# A nanobody interface on a Roseateles cupin

The target was a cupin from Roseateles, possibly a single domain of a larger protein. Its binding site combined an N-terminal strand and the neighbouring loops with an extended segment near the C-terminus. The binder was a 119-residue nanobody (VHH).

Target sequence: MPDGPLRLLVNRYVIREGANLPWHLHPEQRYAYVESGSIRVEDERGNSQVYAPGQTLVEQRQVVHRGINLGQGEVSLLVFDYVPRGVHTNTVVRTSAP

Starting nanobody: QVQLVESGGGLVQAGGSLRLSCAASGITLDDYDVGWYRQAPGKERELVAGIFDGSDSTYYADSVKGRFTISRDNAKNTVYLQMNSLKPEDTAVYYCAAWRFGRDFTVYWGQGTQVTVSS

A model of the two together, with the target as the first chain:
């Protein structure tokens, strides 16, 4: 958790069929809840995990990863970020591939 | 149609300064996170500096802290990278990118501008 006053950001991600989240990292640890669909999360260290509806993701800060929509239809995620006050986003795009 | 166009690159002696510009059309950069990246010959493209979504919140790679400054001019729909105290190691093609994840996960990239720092 970051120091000082925090803001909770809550957003919904909708990942269309056949789409991926590109390689990226979160400056602060991210939490997400899978509302629908199945998503595979791969990280730069070679780890991979599939998440299904009703499951929760915890994405460690500063770890480069991507998301892959495995199924037919959309993946819907509720994403939660605890960030320092005055910060509005928690995602940095990277171009690294595993 | 979204376009990002970098400019301001060139040849400069070590210790010198350059200011890069990333001008956008087709999107309003104030609504986007913007990053400057660089790629030296034989190396992977690396993030150098970032400025986030409608705020002055910024990020810098350790190798450029104190020397480079990212800034945003919303009236011109442009993001700048002020590069001071340039070193030969800063020689690279510099790219800007913009993203706003949610329902669209597209990353918009510019074409790049060459920066060459002579010793």
């Amino acid at each position: 958790m970051p120091d000082g006053p925090l803001r909770l950001l809550v957003n919904r991600y909708v990942i269309r069929e056949g789409a991926n989240l590109p390689w990226h990292l979160h400056p602060e640890q991210r939490y997400a809840y899978v509302e629908s669909g199945s998503i595979r999360v791969e990280d730069e260290r070679g780890n991979s995990q599939v998440y299904a509806p009703g499951q929760t993701l915890v994405e460690q800060r500063q770890v480069v990863h991507r998301g892959i929509n495995l199924g037919q239809g959309e993946v819907s995620l509720l994403v939660f970020d605890y960030v320092p006050r005055g910060v509005h986003t928690n995602t940095v795009v990277r171009t690294s591939a595993p | 149609q979204v376009q990002l166009v970098e400019s301001g690159g060139g040849l400069v002696q070590a210790g010198g300064s350059l200011r890069l510009s990333c001008a956008a059309s087709g999107i309003t950069l104030d609504d986007y996170d913007v990053g400057w990246y660089r790629q030296a010959p034989g190396k992977e493209r690396e993030l150098v500096a970032g400025i986030f979504d409608g705020s002055d919140s910024t990020y810098y790679a350790d190798s450029v802290k104190g020397r480079f400054t990212i800034s945003r001019d919303n009236a011109k729909n442009t993001v700048y990278l002020q590069m001071n105290s340039l070193k030969p190691e800063d020689t690279a093609v510099y790219y800007c990118a913009a993203w706003r994840f949610g329902r669209d996960f597209t990353v918009y990239w510019g074409q790049g501008t060459q920066v060459t720092v002579s010793s």

Residues are numbered sequentially along each chain, without an antibody numbering scheme. All structures and outcomes came from computational prediction, not from an assay.

In the starting model, CDR3 lay against target Y13 to I15, L21, P22, H24 and T91 to V93. Binder D33 in CDR1 hydrogen-bonded to target T89, while framework residues Y37, R45 and W109 met target V93 and T95. Each variant was compared with the working design, the best obtained up to that point. All substitutions were in the binder.

## CDR2 and the aromatic residues of CDR3

With T58A/F101W, the binder's engagement with the target was predicted to be impaired, and the starting sequence remained the working design. Position 58 in CDR2 made no steady contact as either residue. In CDR3, W101 packed on target Y13, P22, H24, T91 and V93, just as phenylalanine had. Binder F52 shifted from target V92 to T89, but these small differences did not clearly explain the decline.

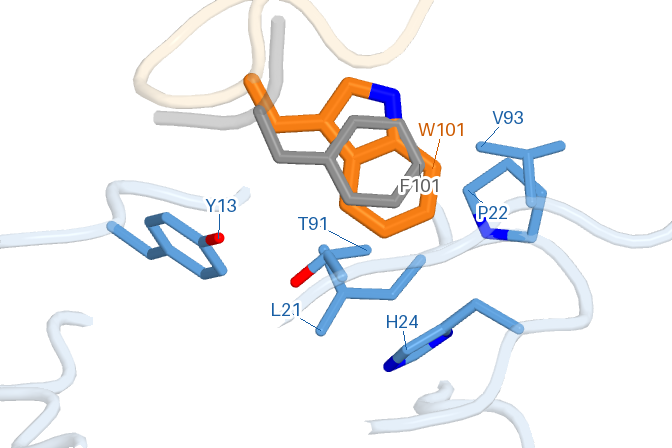
F101W beside target Y13, P22, H24, T91 and V93, with the old side chain gray, the new one orange and the target's residues blue. In every panel, a dashed line is a polar contact in that particular model; the text follows the consensus of the predictions, so the two can differ.

F52R/F101W was expected to strengthen the complex and became the working design. In CDR2, F52 had packed on target V92, whereas R52 lay against P27 and V87 and hydrogen-bonded to the T89 backbone. Arginine can offer both a long packing surface and a polar tip, which may suit this loop. Binder Y59 took over the V92 contact, and framework L47 met target R94. W101 kept the contacts of F101 except Y13, and binder G102 lost its backbone hydrogen bond to target V14. Since F101W was also in the previous variant, F52R was the likelier source of the gain, although neither was tested alone.

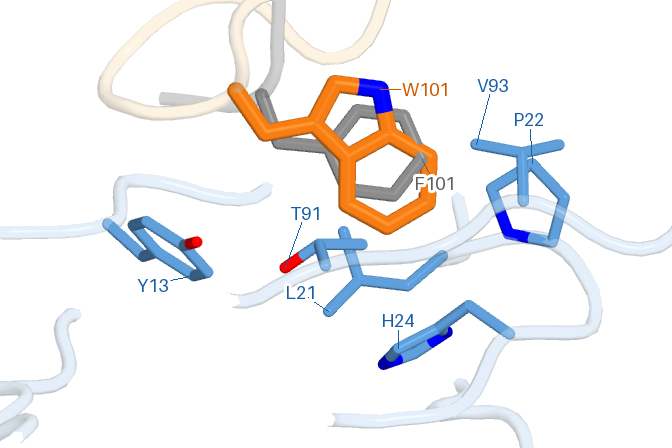
F101W with target Y13, L21, P22, H24, T91 and V93.

Swapped into the working design, W101F/V107I greatly impaired predicted binding and was discarded. The smaller ring at 101 kept target P22, T91 and V93 but lost H24. In CDR3, I107 added target P22 to the V93 contact made by valine. Tryptophan's broader surface may have mattered once R52 was present, but the paired substitution left this uncertain.

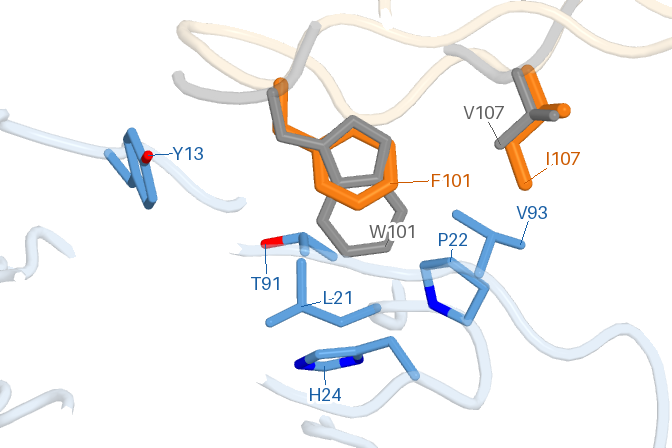
W101F and V107I with target P22, H24, T91 and V93.

Introducing D53G/G102F/V107I gave tighter predicted binding, and all three substitutions were carried forward. In CDR2, D53 had hydrogen-bonded to target H88 and packed on H88 and T89, while glycine only grazed H88. F102, like the glycine before it, made only marginal contact, and I107 packed on target V93 as valine had.

The larger changes lay elsewhere in CDR3. W101 left target P22, H24 and T91 and settled against Y13 and L21. Binder R103 formed a backbone-to-backbone hydrogen bond with target V14, and binder D104 formed a salt bridge with target R16. The gain probably reflected this repositioning along the target strand, though no single substitution could be credited. The result also made V107I a less likely cause of the preceding loss.

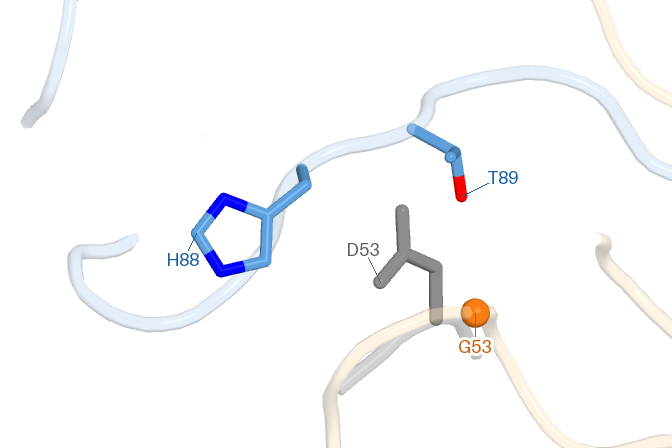
D53G beside target H88 and T89.

## CDR3 at target R16 and CDR2 at target V92

The Y59N/D104R variant, built from the updated working design, was predicted to be a much weaker binder and was rejected. In CDR2, the short, polar N59 lost the tyrosine's packing on target V92. R104 packed on target V14 and R16 and found a salt bridge with E74, but it put a positive charge beside R16, where aspartate had supplied a negative one. Either repulsion or lost packing could have contributed.

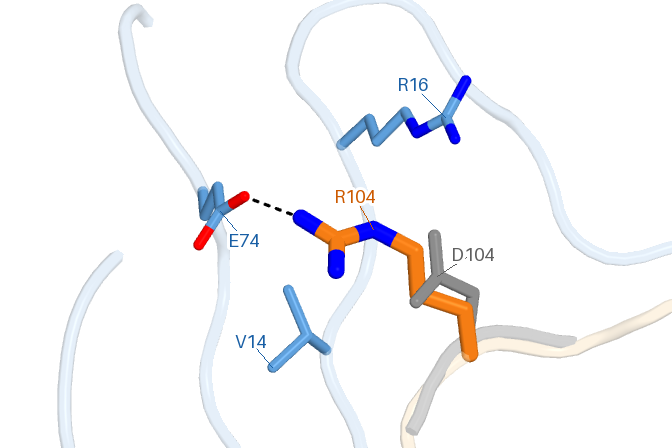
D104R with target V14, R16 and E74.

When the binder took on R52Y/W101F/D104P, its predicted engagement fell sharply, and the variant was set aside. The model could not place it reliably, so its contacts were unknown. The substitutions removed the arginine lying on target P27 and V87, reduced the ring on Y13 and L21, and eliminated the charge paired with R16. Proline also restricts the backbone and may have altered the shape of CDR3.

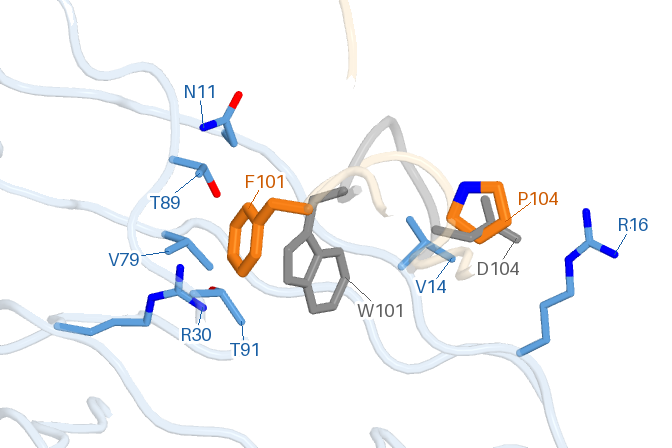
W101F and D104P with target residues including V14, R16, R30 and T91.

S55F/D104Y/F105W was expected to weaken the complex substantially and was not kept. In CDR2, S55 had only brushed target G86, whereas F55 packed on G86 and H88. In CDR3, W105 added target T91 to the L21, P22 and V93 contacts of phenylalanine. Y104 packed on target V14, R16 and E74 and hydrogen-bonded to E74, but had no charge to pair with R16. The extra aromatic contact evidently did not compensate for some other cost, possibly the missing salt bridge.

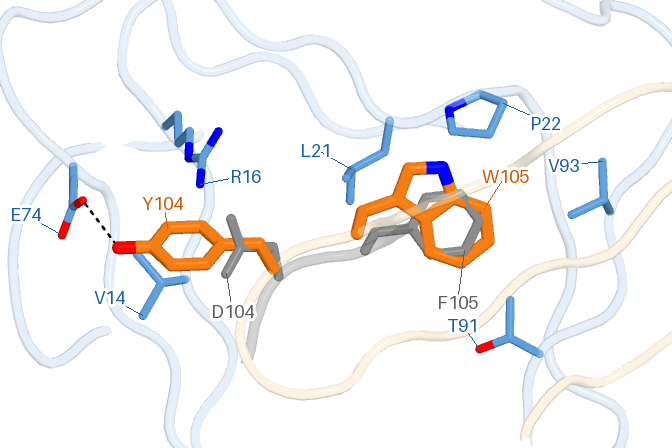
F105W and D104Y with target V14, R16, L21, P22, E74, T91 and V93.

Placed in the working design, R52L/Y59F severely impaired predicted binding and was dropped. No dependable binding arrangement emerged. Phenylalanine retained the ring that had rested on target V92, losing only a hydroxyl, while leucine lacked both the reach and the charge of the arginine at target P27 and V87. R52L was chemically the larger change and therefore the more plausible cause.

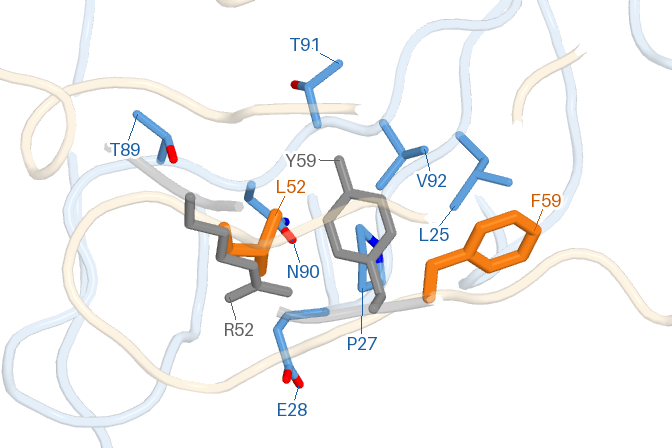
R52L and Y59F with target residues including P27, T89, T91 and V92.

## CDR1, CDR2 and CDR3 at the polar contacts

Introducing D33E/F102I/D104E gave much looser predicted binding, leaving the working design unchanged. E33 kept the hydrogen bond to target T89 but lost aspartate's packing there. I102 made no steady contact, where phenylalanine had skimmed target Y13. E104 preserved the salt bridge to target R16 and packed on V14 and R16, but also came near the like charge of target E74. Conserving charge was thus insufficient in this combination, perhaps because the longer acids fitted less well.

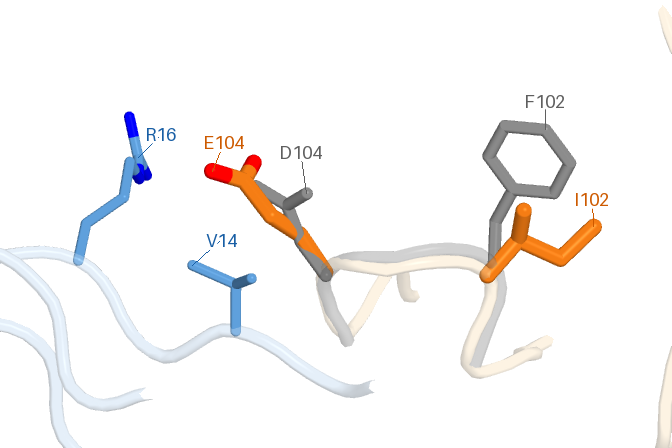
D104E and F102I with target V14 and R16.

The R52Y/W101F variant was predicted to be a far weaker binder and was discarded. It gave no trustworthy model of the complex, even with D104 intact. The proline in R52Y/W101F/D104P had therefore not been necessary for that earlier loss. Altering the binder residues facing target P27/V87 and Y13/L21 was enough, although their separate roles remained unresolved.

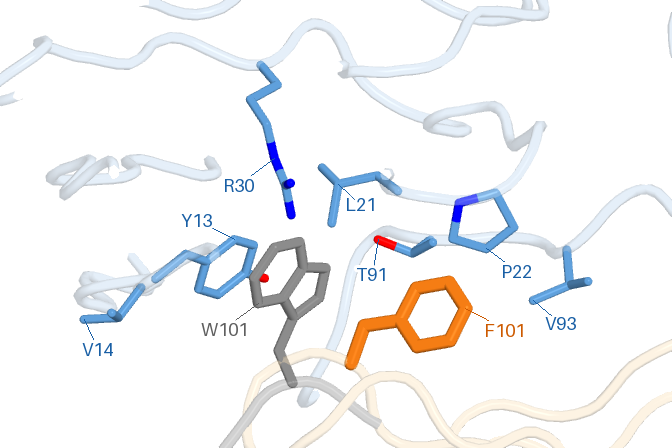
W101F with target residues including Y13, L21, P22 and T91.

With Y59N/R103K/D104Q, engagement was predicted to be impaired, and the variant was not adopted. N59 retained only a glancing contact with target V92. K103 kept the hydrogen bond to target V14, as expected for a bond between backbones. Q104 packed on target V14 and R16 and replaced the salt bridge with a hydrogen bond to R16, while binder W101 regained target T91. The decline was smaller than for Y59N/D104R, consistent with a neutral amide suiting R16 better than a positive charge did.

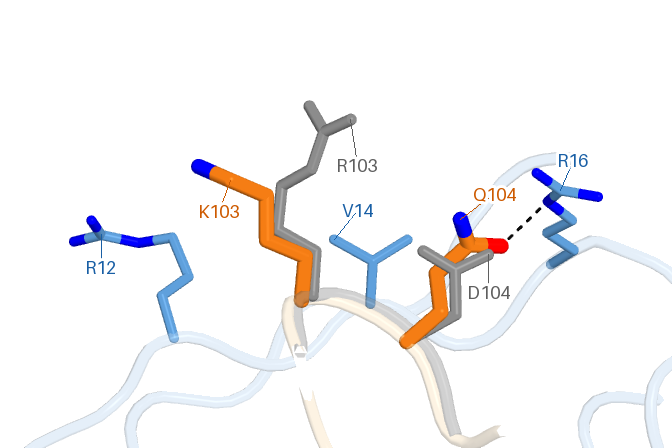
R103K and D104Q with target R12, V14 and R16.

D33E/R103T was expected to weaken the complex greatly and was rejected. Its position on the target was too uncertain for contacts to be assigned. Glutamate lengthened the side chain that had bonded to target T89, and the branched threonine may have disturbed the backbone that paired with target V14. Both explanations were tentative.

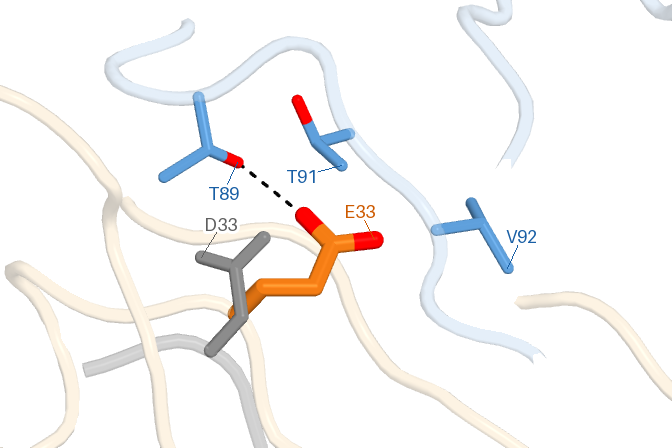
D33E with target T89, T91 and V92.

Swapped into the working design, R52G/R103K/D104T sharply reduced predicted binding and was not retained. The model did not settle on a reliable complex. Glycine left no side chain to meet target P27 and V87, and threonine could not form the salt bridge with R16. Because K103 had preserved the bond to target V14 in an earlier variant, the other two substitutions were the stronger suspects.

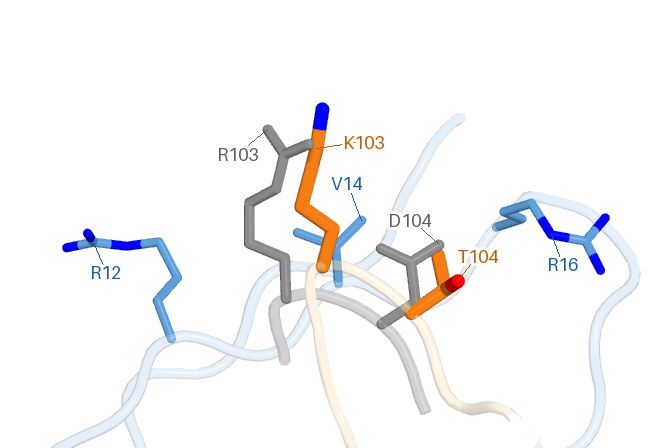
R103K and D104T with target R12, V14 and R16.

Introducing R52F/D104S likewise gave far looser predicted binding, and the variant was dropped without a credible binding geometry. It removed the arginine at target P27 and V87 together with the acid facing R16. Phenylalanine at 52 had been compatible with the starting complex, so the loss may have depended on D104S or on the substitutions acquired since then.

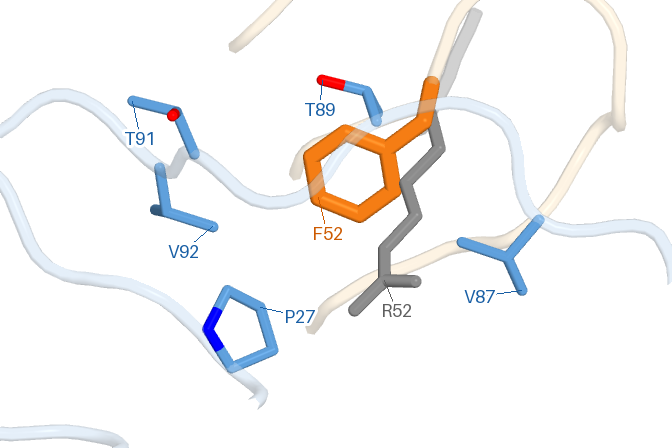
R52F with target P27, V87, T89, T91 and V92.

## The binder surface from target V14 to V92

The G54L/Y59K/R103Q variant was predicted to be a much weaker binder and was set aside. It could not be positioned with confidence. Leucine added bulk in CDR2 where glycine had just reached target H88, and lysine replaced the ring on target V92 with a flexible, charged chain. Glutamine could in principle have kept the backbone bond to target V14, but the contributions could not be separated.

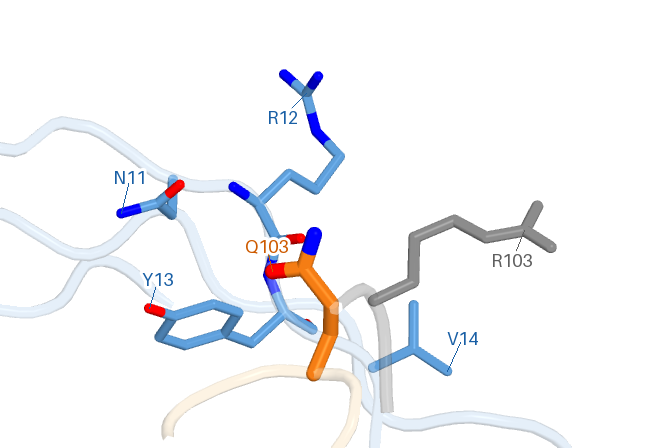
R103Q, with the variant laid onto the earlier design's pose, beside target N11, R12, Y13 and V14.

When the binder took on R52M/W101Y/D104R, predicted engagement was severely impaired, and the working design stood. No reliable contacts were available. Methionine offered a flexible chain for target P27 and V87 but lacked arginine's charged tip, and tyrosine presented a smaller ring to Y13 and L21. R104 again brought a positive charge to the position that had faced target R16.

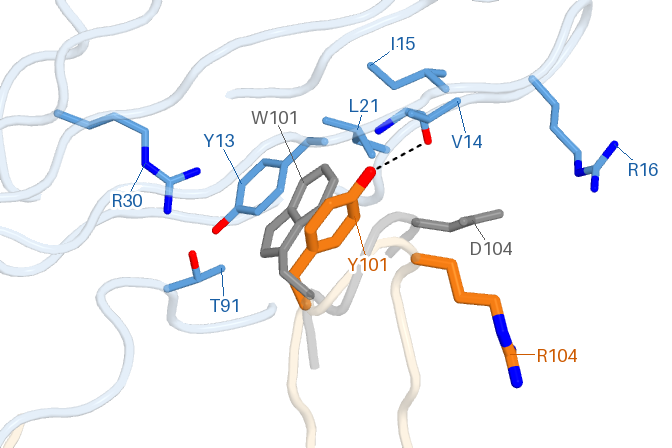
W101Y and D104R with target residues including Y13, V14, R16 and L21.

D33H/R52Y/Y59R was expected to weaken the complex markedly and was discarded. Its placement was also unresolved. The substitutions changed the binder's partners for target T89, P27/V87 and V92 at once. Since CDR3 was untouched, its contacts were apparently not sufficient to secure the complex against these changes.

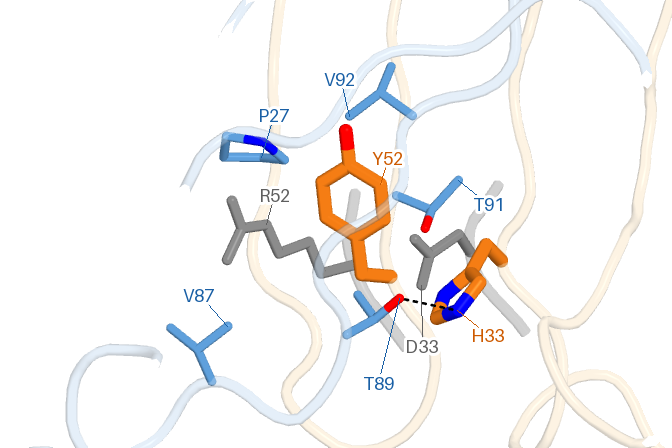
R52Y and D33H with target P27, V87, T89, T91 and V92.

In the working design, R52Y/D104S/F105H greatly impaired predicted binding and was not carried forward. No well-defined complex was obtained. Besides replacing R52 and the acid paired with target R16, it put a more polar ring where F105 had packed on target L21, P22 and V93. Histidine would probably suit that hydrophobic patch less well, although its effect was not isolated.

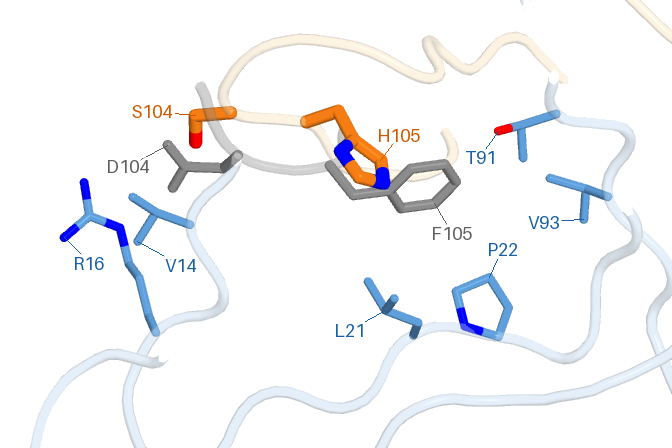
F105H and D104S, with the variant laid onto the earlier design's pose, beside target V14, R16, L21, P22, T91 and V93.

Introducing W99R/D104W gave much looser predicted binding, and the variant was rejected with its orientation on the target undetermined. In CDR3, W99 had packed on target V92 and V93 while hydrogen-bonding to the T91 backbone. Arginine can donate such a bond but lacks the broad nonpolar face. Tryptophan at 104 removed the charge that had complemented target R16.

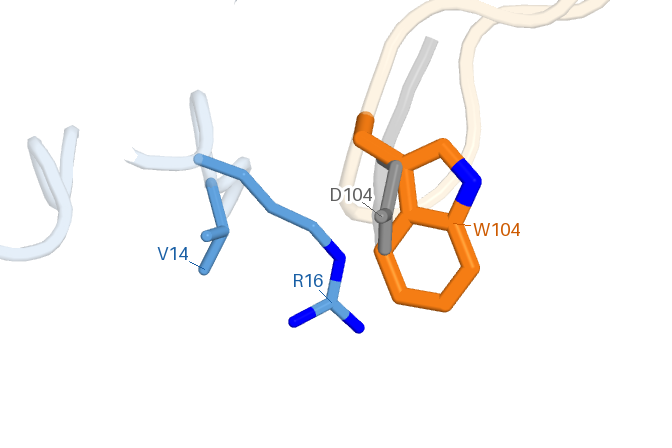
D104W, with the variant laid onto the earlier design's pose, beside target V14 and R16.

## The complete interface

The best design overall carried F52R/D53G/F101W/G102F/V107I. It was predicted to bind far better than the starting nanobody, and its interface was modelled with moderate confidence.

Final nanobody: QVQLVESGGGLVQAGGSLRLSCAASGITLDDYDVGWYRQAPGKERELVAGIRGGSDSTYYADSVKGRFTISRDNAKNTVYLQMNSLKPEDTAVYYCAAWRWFRDFTIYWGQGTQVTVSS

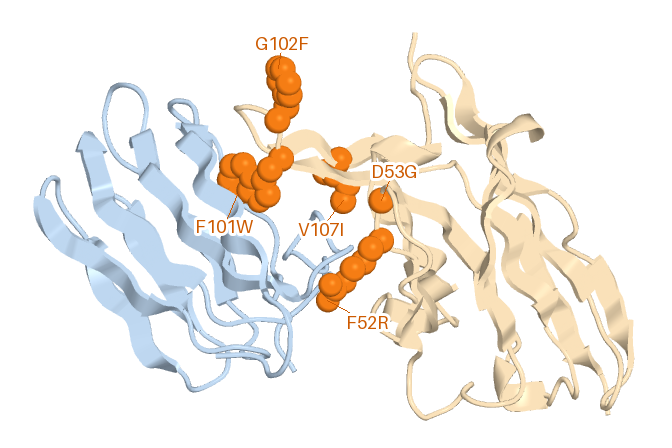
The whole final complex, with the target pale blue, the binder pale orange and the side chains that differ from the start as orange spheres.

## What the predictions favored at this site

Every variant combined substitutions, so preferences at single positions were inferences. Along the target's C-terminal segment, the predictions favored large nonpolar surfaces with hydrogen bonds to the backbone. Binder W99 supplied both, and Y59 covered target V92. Framework Y37, R45, L47 and W109 engaged target V93 to T95, though they were never varied.

At the target loops, the predictions favored arginine at binder 52 against P27 and V87, and a short acid at 33 against T89. Every variant that replaced R52 lacked a reliable complex. In CDR3, they favored tryptophan at 101 on target Y13 and L21, phenylalanine at 105 on L21, P22 and V93, and an aliphatic residue at 107 on V93. They also favored a backbone at 103 placed to bond with target V14, followed by aspartate at 104 to pair with R16. G53 and F102 made little contact and may have acted through loop shape.

The predictions argued against a positive charge beside target R16, a longer acid reaching toward target E74, and small or charged replacements for the rings on target V92. They gave no support to adding bulk merely to make more contacts when it came at the cost of the R16 salt bridge.